# Shaping a minibinder against methionine sulfoxide reductase B

The binder covers a surface made largely of loops, where two prolines, a phenylalanine and a tryptophan offer nonpolar contact among threonines and charged side chains. This surface belongs to methionine sulfoxide reductase B from Candidatus Bathyarchaeota.

Target sequence: MKEKKSEYKKLTKEEEEVIINKGTEPPFTGKYYLFWDKGTYICKRCKTPLYKSSSKFDSGTGWPSFSDEIPGRVNRSMDADGLRTEITCNNCGAHLGHVFTGEGPNKTDRHCVNSISIEFVPDSK

Starting 92-residue minibinder: SRARRERIVAALIAVAERAKESPRAARKFRRIMSRLFGDEQDYLPDPERLDEEDLADFRELLEAAGYPGILDEIYEAREEAKRRGIKSFYDQ

The predicted pose of the binder on its target:
Amino acid sequence: MKEKKSEYKKLTKEEEEVIINKGTEPPFTGKYYLFWDKGTYICKRCKTPLYKSSSKFDSGTGWPSFSDEIPGRVNRSMDADGLRTEITCNNCGAHLGHVFTGEGPNKTDRHCVNSISIEFVPDSK
Amino acid sequence: SRARRERIVAALIAVAERAKESPRAARKFRRIMSRLFGDEQDYLPDPERLDEEDLADFRELLEAAGYPGILDEIYEAREEAKRRGIKSFYDQ
Repeated sequence: MKEKKSEYKKLTKEEEEVIINKGTEPPFTGKYYLFWDKGTYICKRCKTPLYKSSSKFDSGTGWPSFSDEIPGRVNRSMDADGLRTEITCNNCGAHLGHVFTGEGPNKTDRHCVNSISIEFVPDSK
Repeated sequence: SRARRERIVAALIAVAERAKESPRAARKFRRIMSRLFGDEQDYLPDPERLDEEDLADFRELLEAAGYPGILDEIYEAREEAKRRGIKSFYDQ
């Protein structure tokens, strides 16, 4: 039977492995790692705005990194490994990656986000 | 060390940039990065996860990007991390 699509975009297998199954995309391969256009990053699954380009920074890790989320849009919970803090979309629960306290610029947080979990929407048309 | 990490990162960025121009190189690089770092963000890269074909492909990609010695640097970085008890290449 076909999956219900009423709420969310159908995901590719690769997207499911990251967004649903909480896998991690390989570093340095993601579309947004070396991407610096101005705009908004929305949840790939449900389109909820999550991060602004103004908070994006080069962490040197191979994944896109953000110093802050759009208020109230990102949840934190203990990762299954018991060590890291998982970040998820507050609206749909999509896995985004992990956050590391104080590792961003000027002691901000480092939200380490999978490019697969987000989509860029430019500020201007 | 920080200097070694910076050299490794610069090389990986250079390979990634060149791979944008070649779908075959991009697929090889993605496979190699997936195996080298495994499925967990911020864990140490492990060259022992690469088979002989992956190692040959990785050396070729690194040489083409101008960084022929980087695989040895990755081995050195992993051994240093073990001695110091560091859990993540990126979170030192």

All structures and binding changes here are computed, not measured. Each round makes replacements in the running best, initially the starting design.

## Round 1: Arg30 to Leu, Met33 to Leu, Tyr90 to Phe

What happens when helix 2 gains two leucines and a loop tyrosine loses its hydroxyl?

Result: Predicted binding is far weaker, and the starting design stays. Arg30 had formed a salt bridge with target Glu14 and, like Met33, touched target Thr29, while Tyr90 lay against target Thr61 and Trp63. The variant cannot be placed reliably, so its contacts are unknown.

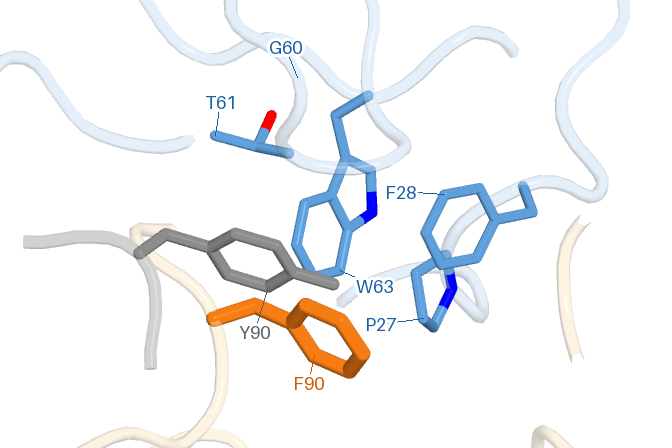
Tyr90 to Phe near target Phe28, Thr61 and Trp63, with the old side chain gray, the new one orange and target residues blue. Throughout, dashed lines are the polar contacts of just the one model drawn; only those that persist from model to model count as bonds in the text.

## Round 2: Ile13 to Thr, Tyr90 to Phe

What if that loop replacement comes with a threonine in helix 1?

Result: The variant is predicted to bind far more tightly and becomes the running best. Ile13 touched target Phe28, whereas Thr13 hydrogen-bonds to target Tyr33 and contacts Leu34. Phe90 keeps target Thr61 and Trp63 and adds Phe28. Either the hydrogen bond or the aromatic packing could explain the gain.

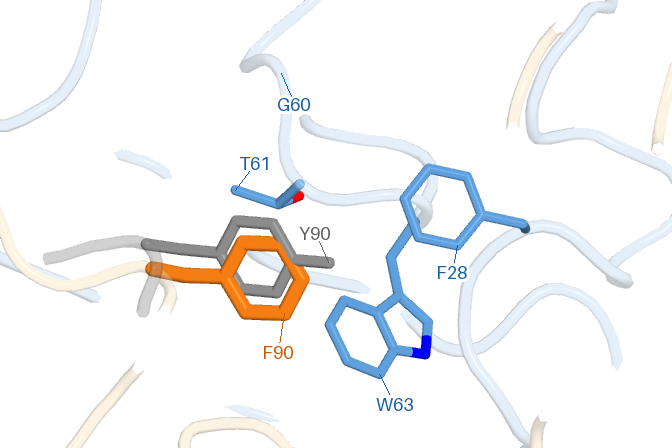
Tyr90 to Phe beside target Phe28, Thr61 and Trp63.

## Round 3: Leu12 to Lys, Phe37 to Glu, Gln41 to Leu

How do charges in helices 1 and 2 fare alongside a loop leucine?

Result: Predicted affinity is far lower, and no dependable pose emerges. Leu12 had covered target Phe28, and Phe37 target Pro27, while Gln41 only grazed the target. Burying charges against those nonpolar rings is a plausible cost.

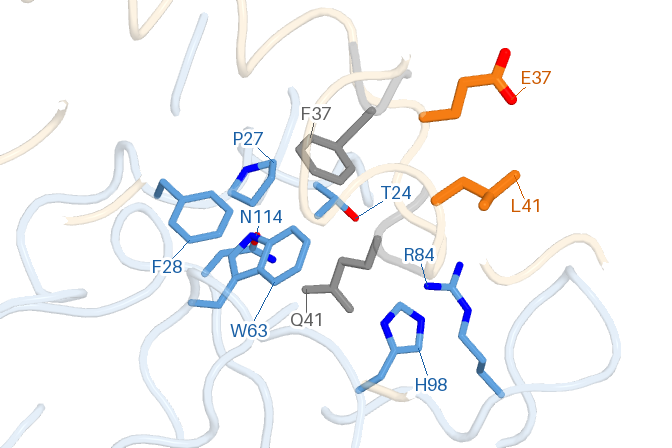
Gln41 to Leu and Phe37 to Glu, overlaid on the earlier pose near target Pro27, Phe28 and Arg84.

## Round 4: Leu12 to Phe

Does an aromatic ring at this helix 1 position make a difference?

Result: Predicted binding is about the same, so Leu12 stays. Both side chains rest against target Phe28, suggesting that either hydrophobic shape serves.

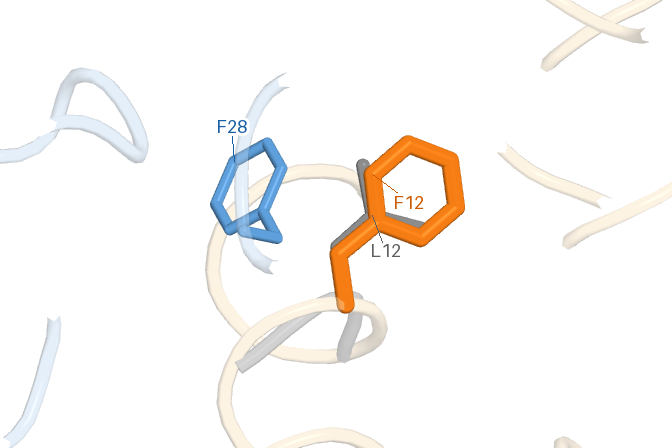
Leu12 to Phe beside target Phe28.

## Round 5: Val9 to Ile, Lys20 to Tyr, Glu40 to Ser

What follows from two bulkier residues in helix 1 and a loop serine?

Result: The predicted effect is strongly negative. Ile9 keeps valine's contact with target Phe28 but loses Gly60, and Tyr20 gives up lysine's contact with target Leu34. Binder position 40 has no lasting contact either way, so the helix replacements are the likelier causes.

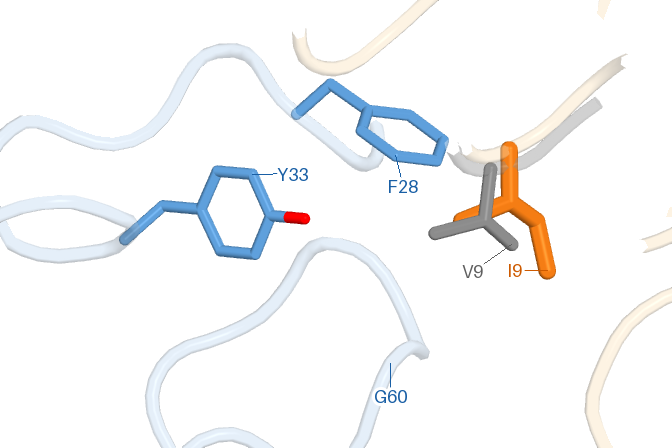
Val9 to Ile near target Phe28, Tyr33 and Gly60.

## Round 6: Arg30 to Tyr, Ser34 to Lys, Gln41 to Pro

What comes of resurfacing helix 2 and putting proline in the following loop?

Result: Predicted binding is stronger, and all three replacements carry forward. Tyr30 lies against target Pro26 and Thr29, giving up arginine's salt bridge to target Glu14. Lys34 keeps serine's contact with target Pro26, and Pro41, like glutamine, only brushes target Arg84. Ring packing on proline or a stiffer loop may help, but neither is tested alone.

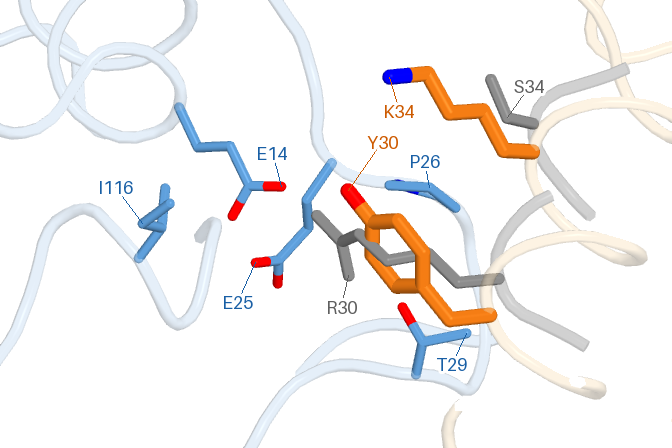
Arg30 to Tyr and Ser34 to Lys near target Glu14, Pro26 and Thr29.

## Round 7: Glu40 to Lys

Does reversing a loop charge matter?

Result: Predicted affinity is essentially unchanged, and Glu40 stays. Neither side chain holds on to the target. Nearby, binder Asp42 gains a salt bridge to target Arg84 while binder Tyr43 leaves target Trp63, shifts that may offset each other.

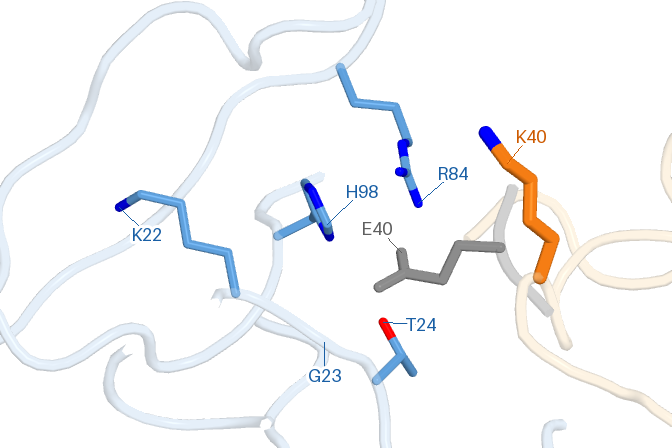
Glu40 to Lys near target Lys22, Thr24 and Arg84.

## Round 8: Arg78 to Phe

What does exchanging a charge for a ring in helix 4 do?

Result: The design is predicted to bind more tightly and becomes the running best. Neither residue makes steady contact with the target, so direct contacts do not explain this. The effect may be indirect: binder Met33 now reaches target Pro27, binder Asp91 gains a backbone hydrogen bond with target Arg110, and binder Gln92 meets target Thr24, though some packing is lost elsewhere.

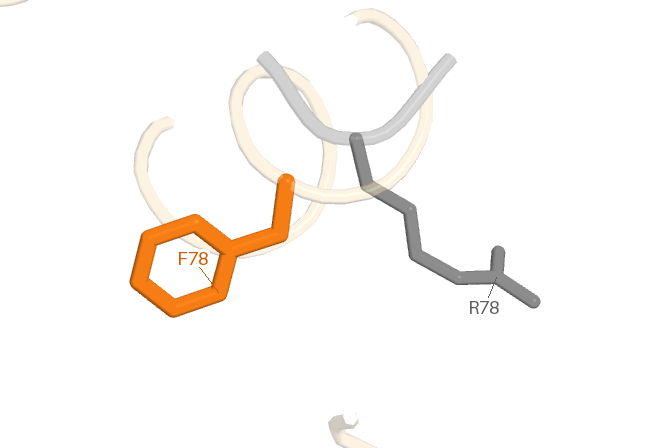
Arg78 to Phe, with no target residue close enough to draw.

## Round 9: Glu6 to Arg, Leu12 to Phe, Asp51 to Ser

How does Phe12 fare when helix 1 and a loop each lose an acid?

Result: The predicted effect is neutral, and nothing is kept. Phe12 again takes over leucine's contact with target Phe28, while binder positions 6 and 51 remain without steady partners.

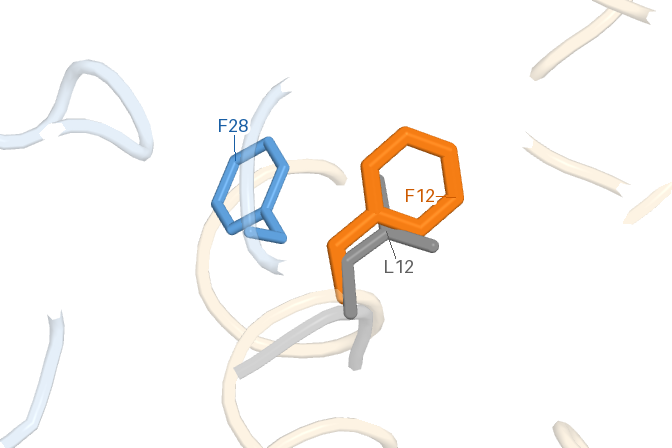
Leu12 to Phe next to target Phe28.

## Round 10: Ala16 to Gly, Asp42 to Glu, Phe90 to Leu

What about glycine in helix 1, with a longer acid and a leucine in the loops?

Result: Predicted binding holds about level, and the running best stands. Gly16, like alanine, only skims the target. Glu42 loses aspartate's bonds to target Thr24 and Arg84, while Leu90 retains target Pro27, Phe28 and Trp63 and adds Thr61. Losses and gains may balance.

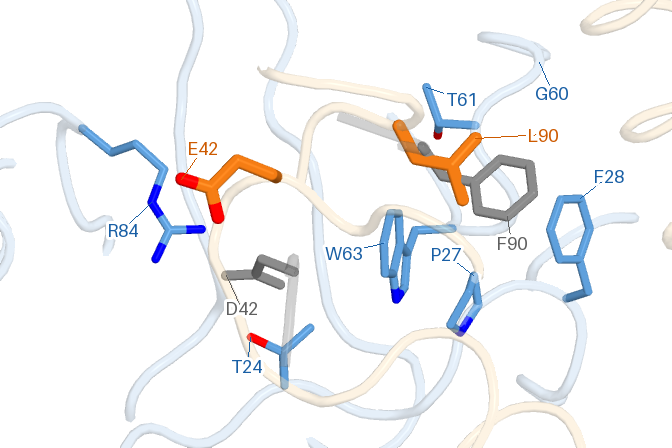
Phe90 to Leu and Asp42 to Glu near target Thr24, Phe28, Trp63 and Arg84.

## Round 11: Leu12 to Phe, Lys20 to Gln, Tyr30 to Phe

What if Phe12 accompanies the removal of a charge and a hydroxyl from the helices?

Result: Predicted affinity hardly moves, so none is adopted. Phe12 still meets target Phe28. Gln20 touches target Leu34 without lysine's hydrogen bond to its backbone, and Phe30 keeps target Thr29 but loses Glu14 and Pro26. Those lost contacts appear dispensable in this combination.

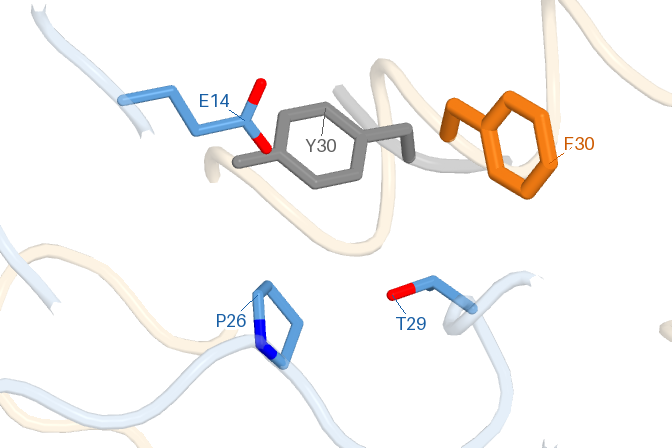
Tyr30 to Phe beside target Glu14, Pro26 and Thr29.

## Round 12: Lys87 to Leu

How does a hydrophobic residue fare in the loop near the binder's end?

Result: Predicted binding is much the same, and Lys87 stays. This fits a position where neither side chain engages the target consistently.

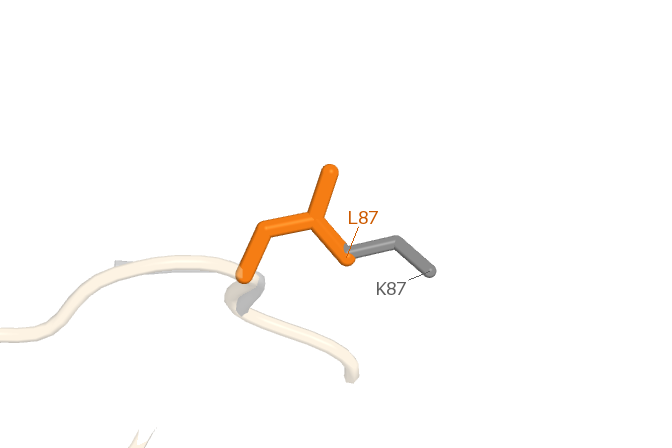
Lys87 to Leu, with no target residue near enough to show.

## Round 13: Leu12 to Ala, Lys20 to Ile, Lys34 to Gln

What happens when a leucine shrinks and two helical lysines become neutral?

Result: The variant is predicted to bind more weakly. Ala12 still touches target Phe28, and Gln34 target Pro26, but Ile20 loses the hydrogen bond and most contact with target Leu34. That loss or alanine's thinner coverage could contribute.

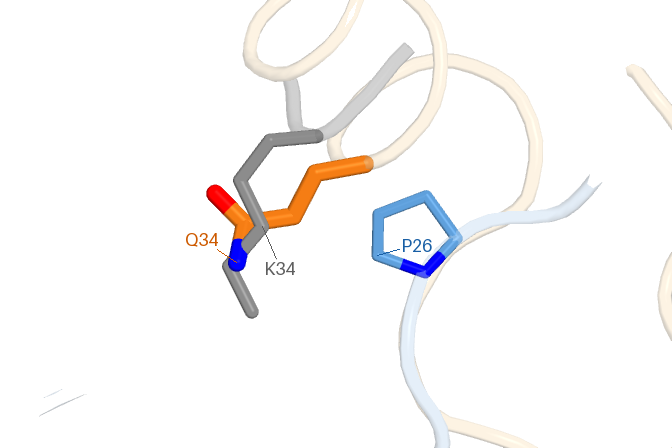
Lys34 to Gln beside target Pro26.

## Round 14: Ala16 to Met, Lys34 to Ile, Asp91 to Glu

How do two hydrophobic helix replacements combine with a longer loop acid?

Result: Predicted affinity is much lower. Met16 reaches across target Phe28, Thr29, Gly30 and Tyr33, while binder Thr13 loses its hold on target Tyr33, suggesting crowding. Ile34 keeps target Pro26. Glu91 adds a salt bridge to target Arg110 but approaches the like charge of target Glu103.

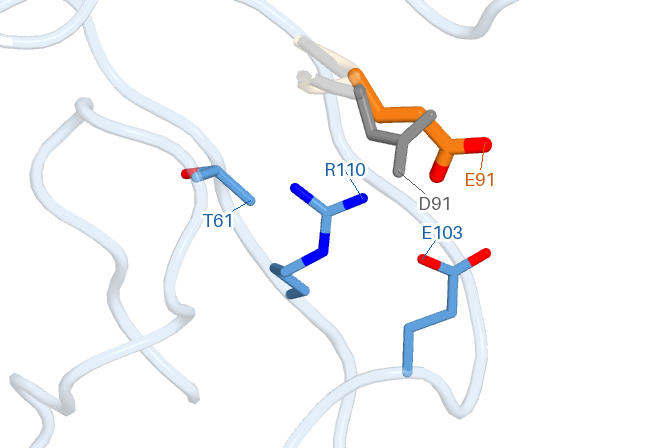
Asp91 to Glu near target Glu103 and Arg110.

## Round 15: Ala16 to Val

What does a modest enlargement at this helix 1 position do alone?

Result: The predicted effect is negative, and Ala16 stays. Valine presses on target Phe28 and Leu34, which alanine only grazed, but binder Phe29 loses target Thr29 and binder Tyr30 loses target Pro26. The bulk may unseat helix 2, and valine also suits helices less well.

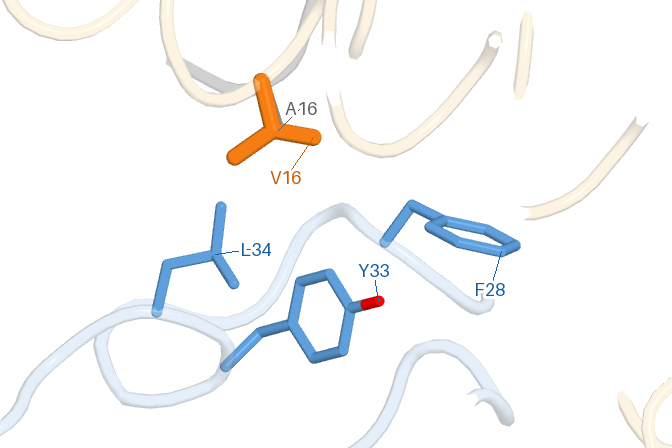
Ala16 to Val near target Phe28, Tyr33 and Leu34.

## Round 16: Leu12 to Ile, Phe37 to Asn, Phe90 to Gln

What if amides replace rings in helix 2 and the end loop, with isoleucine in helix 1?

Result: Predicted binding is far weaker, with no trustworthy placement of the variant. The old side chains together covered target Pro27, Phe28 and Trp63, a nonpolar patch that amides probably suit poorly.

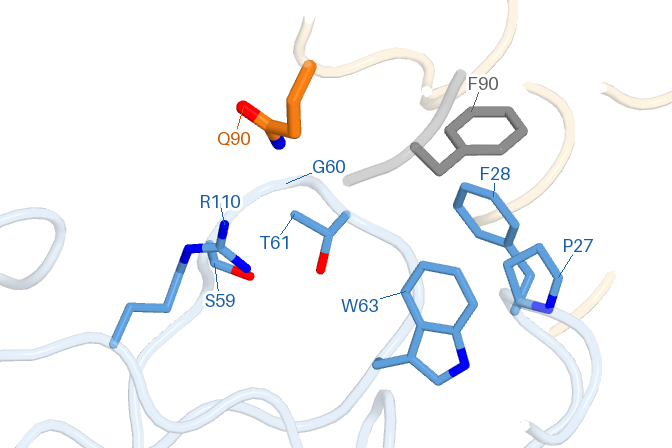
Phe90 to Gln, overlaid on the earlier pose near target Pro27, Phe28 and Trp63.

## The overall best design

The best design comes from round 8 and carries Ile13 to Thr, Arg30 to Tyr, Ser34 to Lys, Gln41 to Pro, Arg78 to Phe and Tyr90 to Phe. It is predicted to bind far more tightly than the start, with a confidently modelled interface.

Final sequence: SRARRERIVAALTAVAERAKESPRAARKFYRIMKRLFGDEPDYLPDPERLDEEDLADFRELLEAAGYPGILDEIYEAFEEAKRRGIKSFFDQ

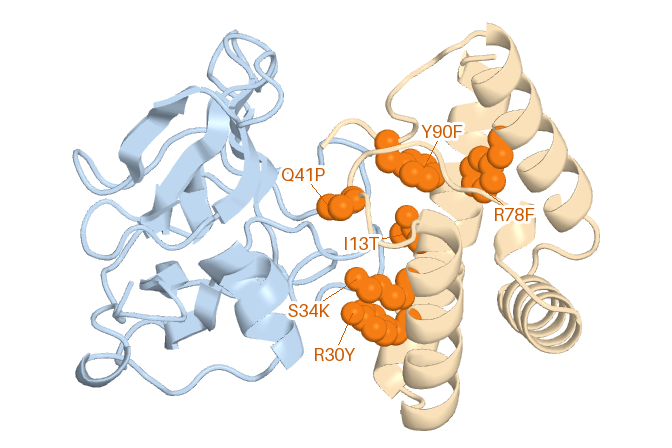
The final complex, with the target pale blue, the binder pale orange and the replaced side chains as orange spheres.

## What this target wants

The predictions favor hydrophobic cover over target Pro27, Phe28 and Trp63, supplied by binder Val9, Leu12, Phe29, Met33, Phe37 and Phe90. Phenylalanine is tolerated at position 12, as is leucine at 90 in the combination tried.

Around that core, they favor binder Thr13 hydrogen-bonding to target Tyr33, a long polar residue at binder position 20 beside target Leu34, and an aromatic ring at binder position 30 against target Thr29, although these preferences come from grouped replacements. Binder Phe78 improves predicted binding on its own, apparently indirectly.

The predictions disfavor enlarging binder Ala16, even when that adds contacts, and combinations that put charged or polar side chains where binder positions 12, 37 and 90 meet the target's rings.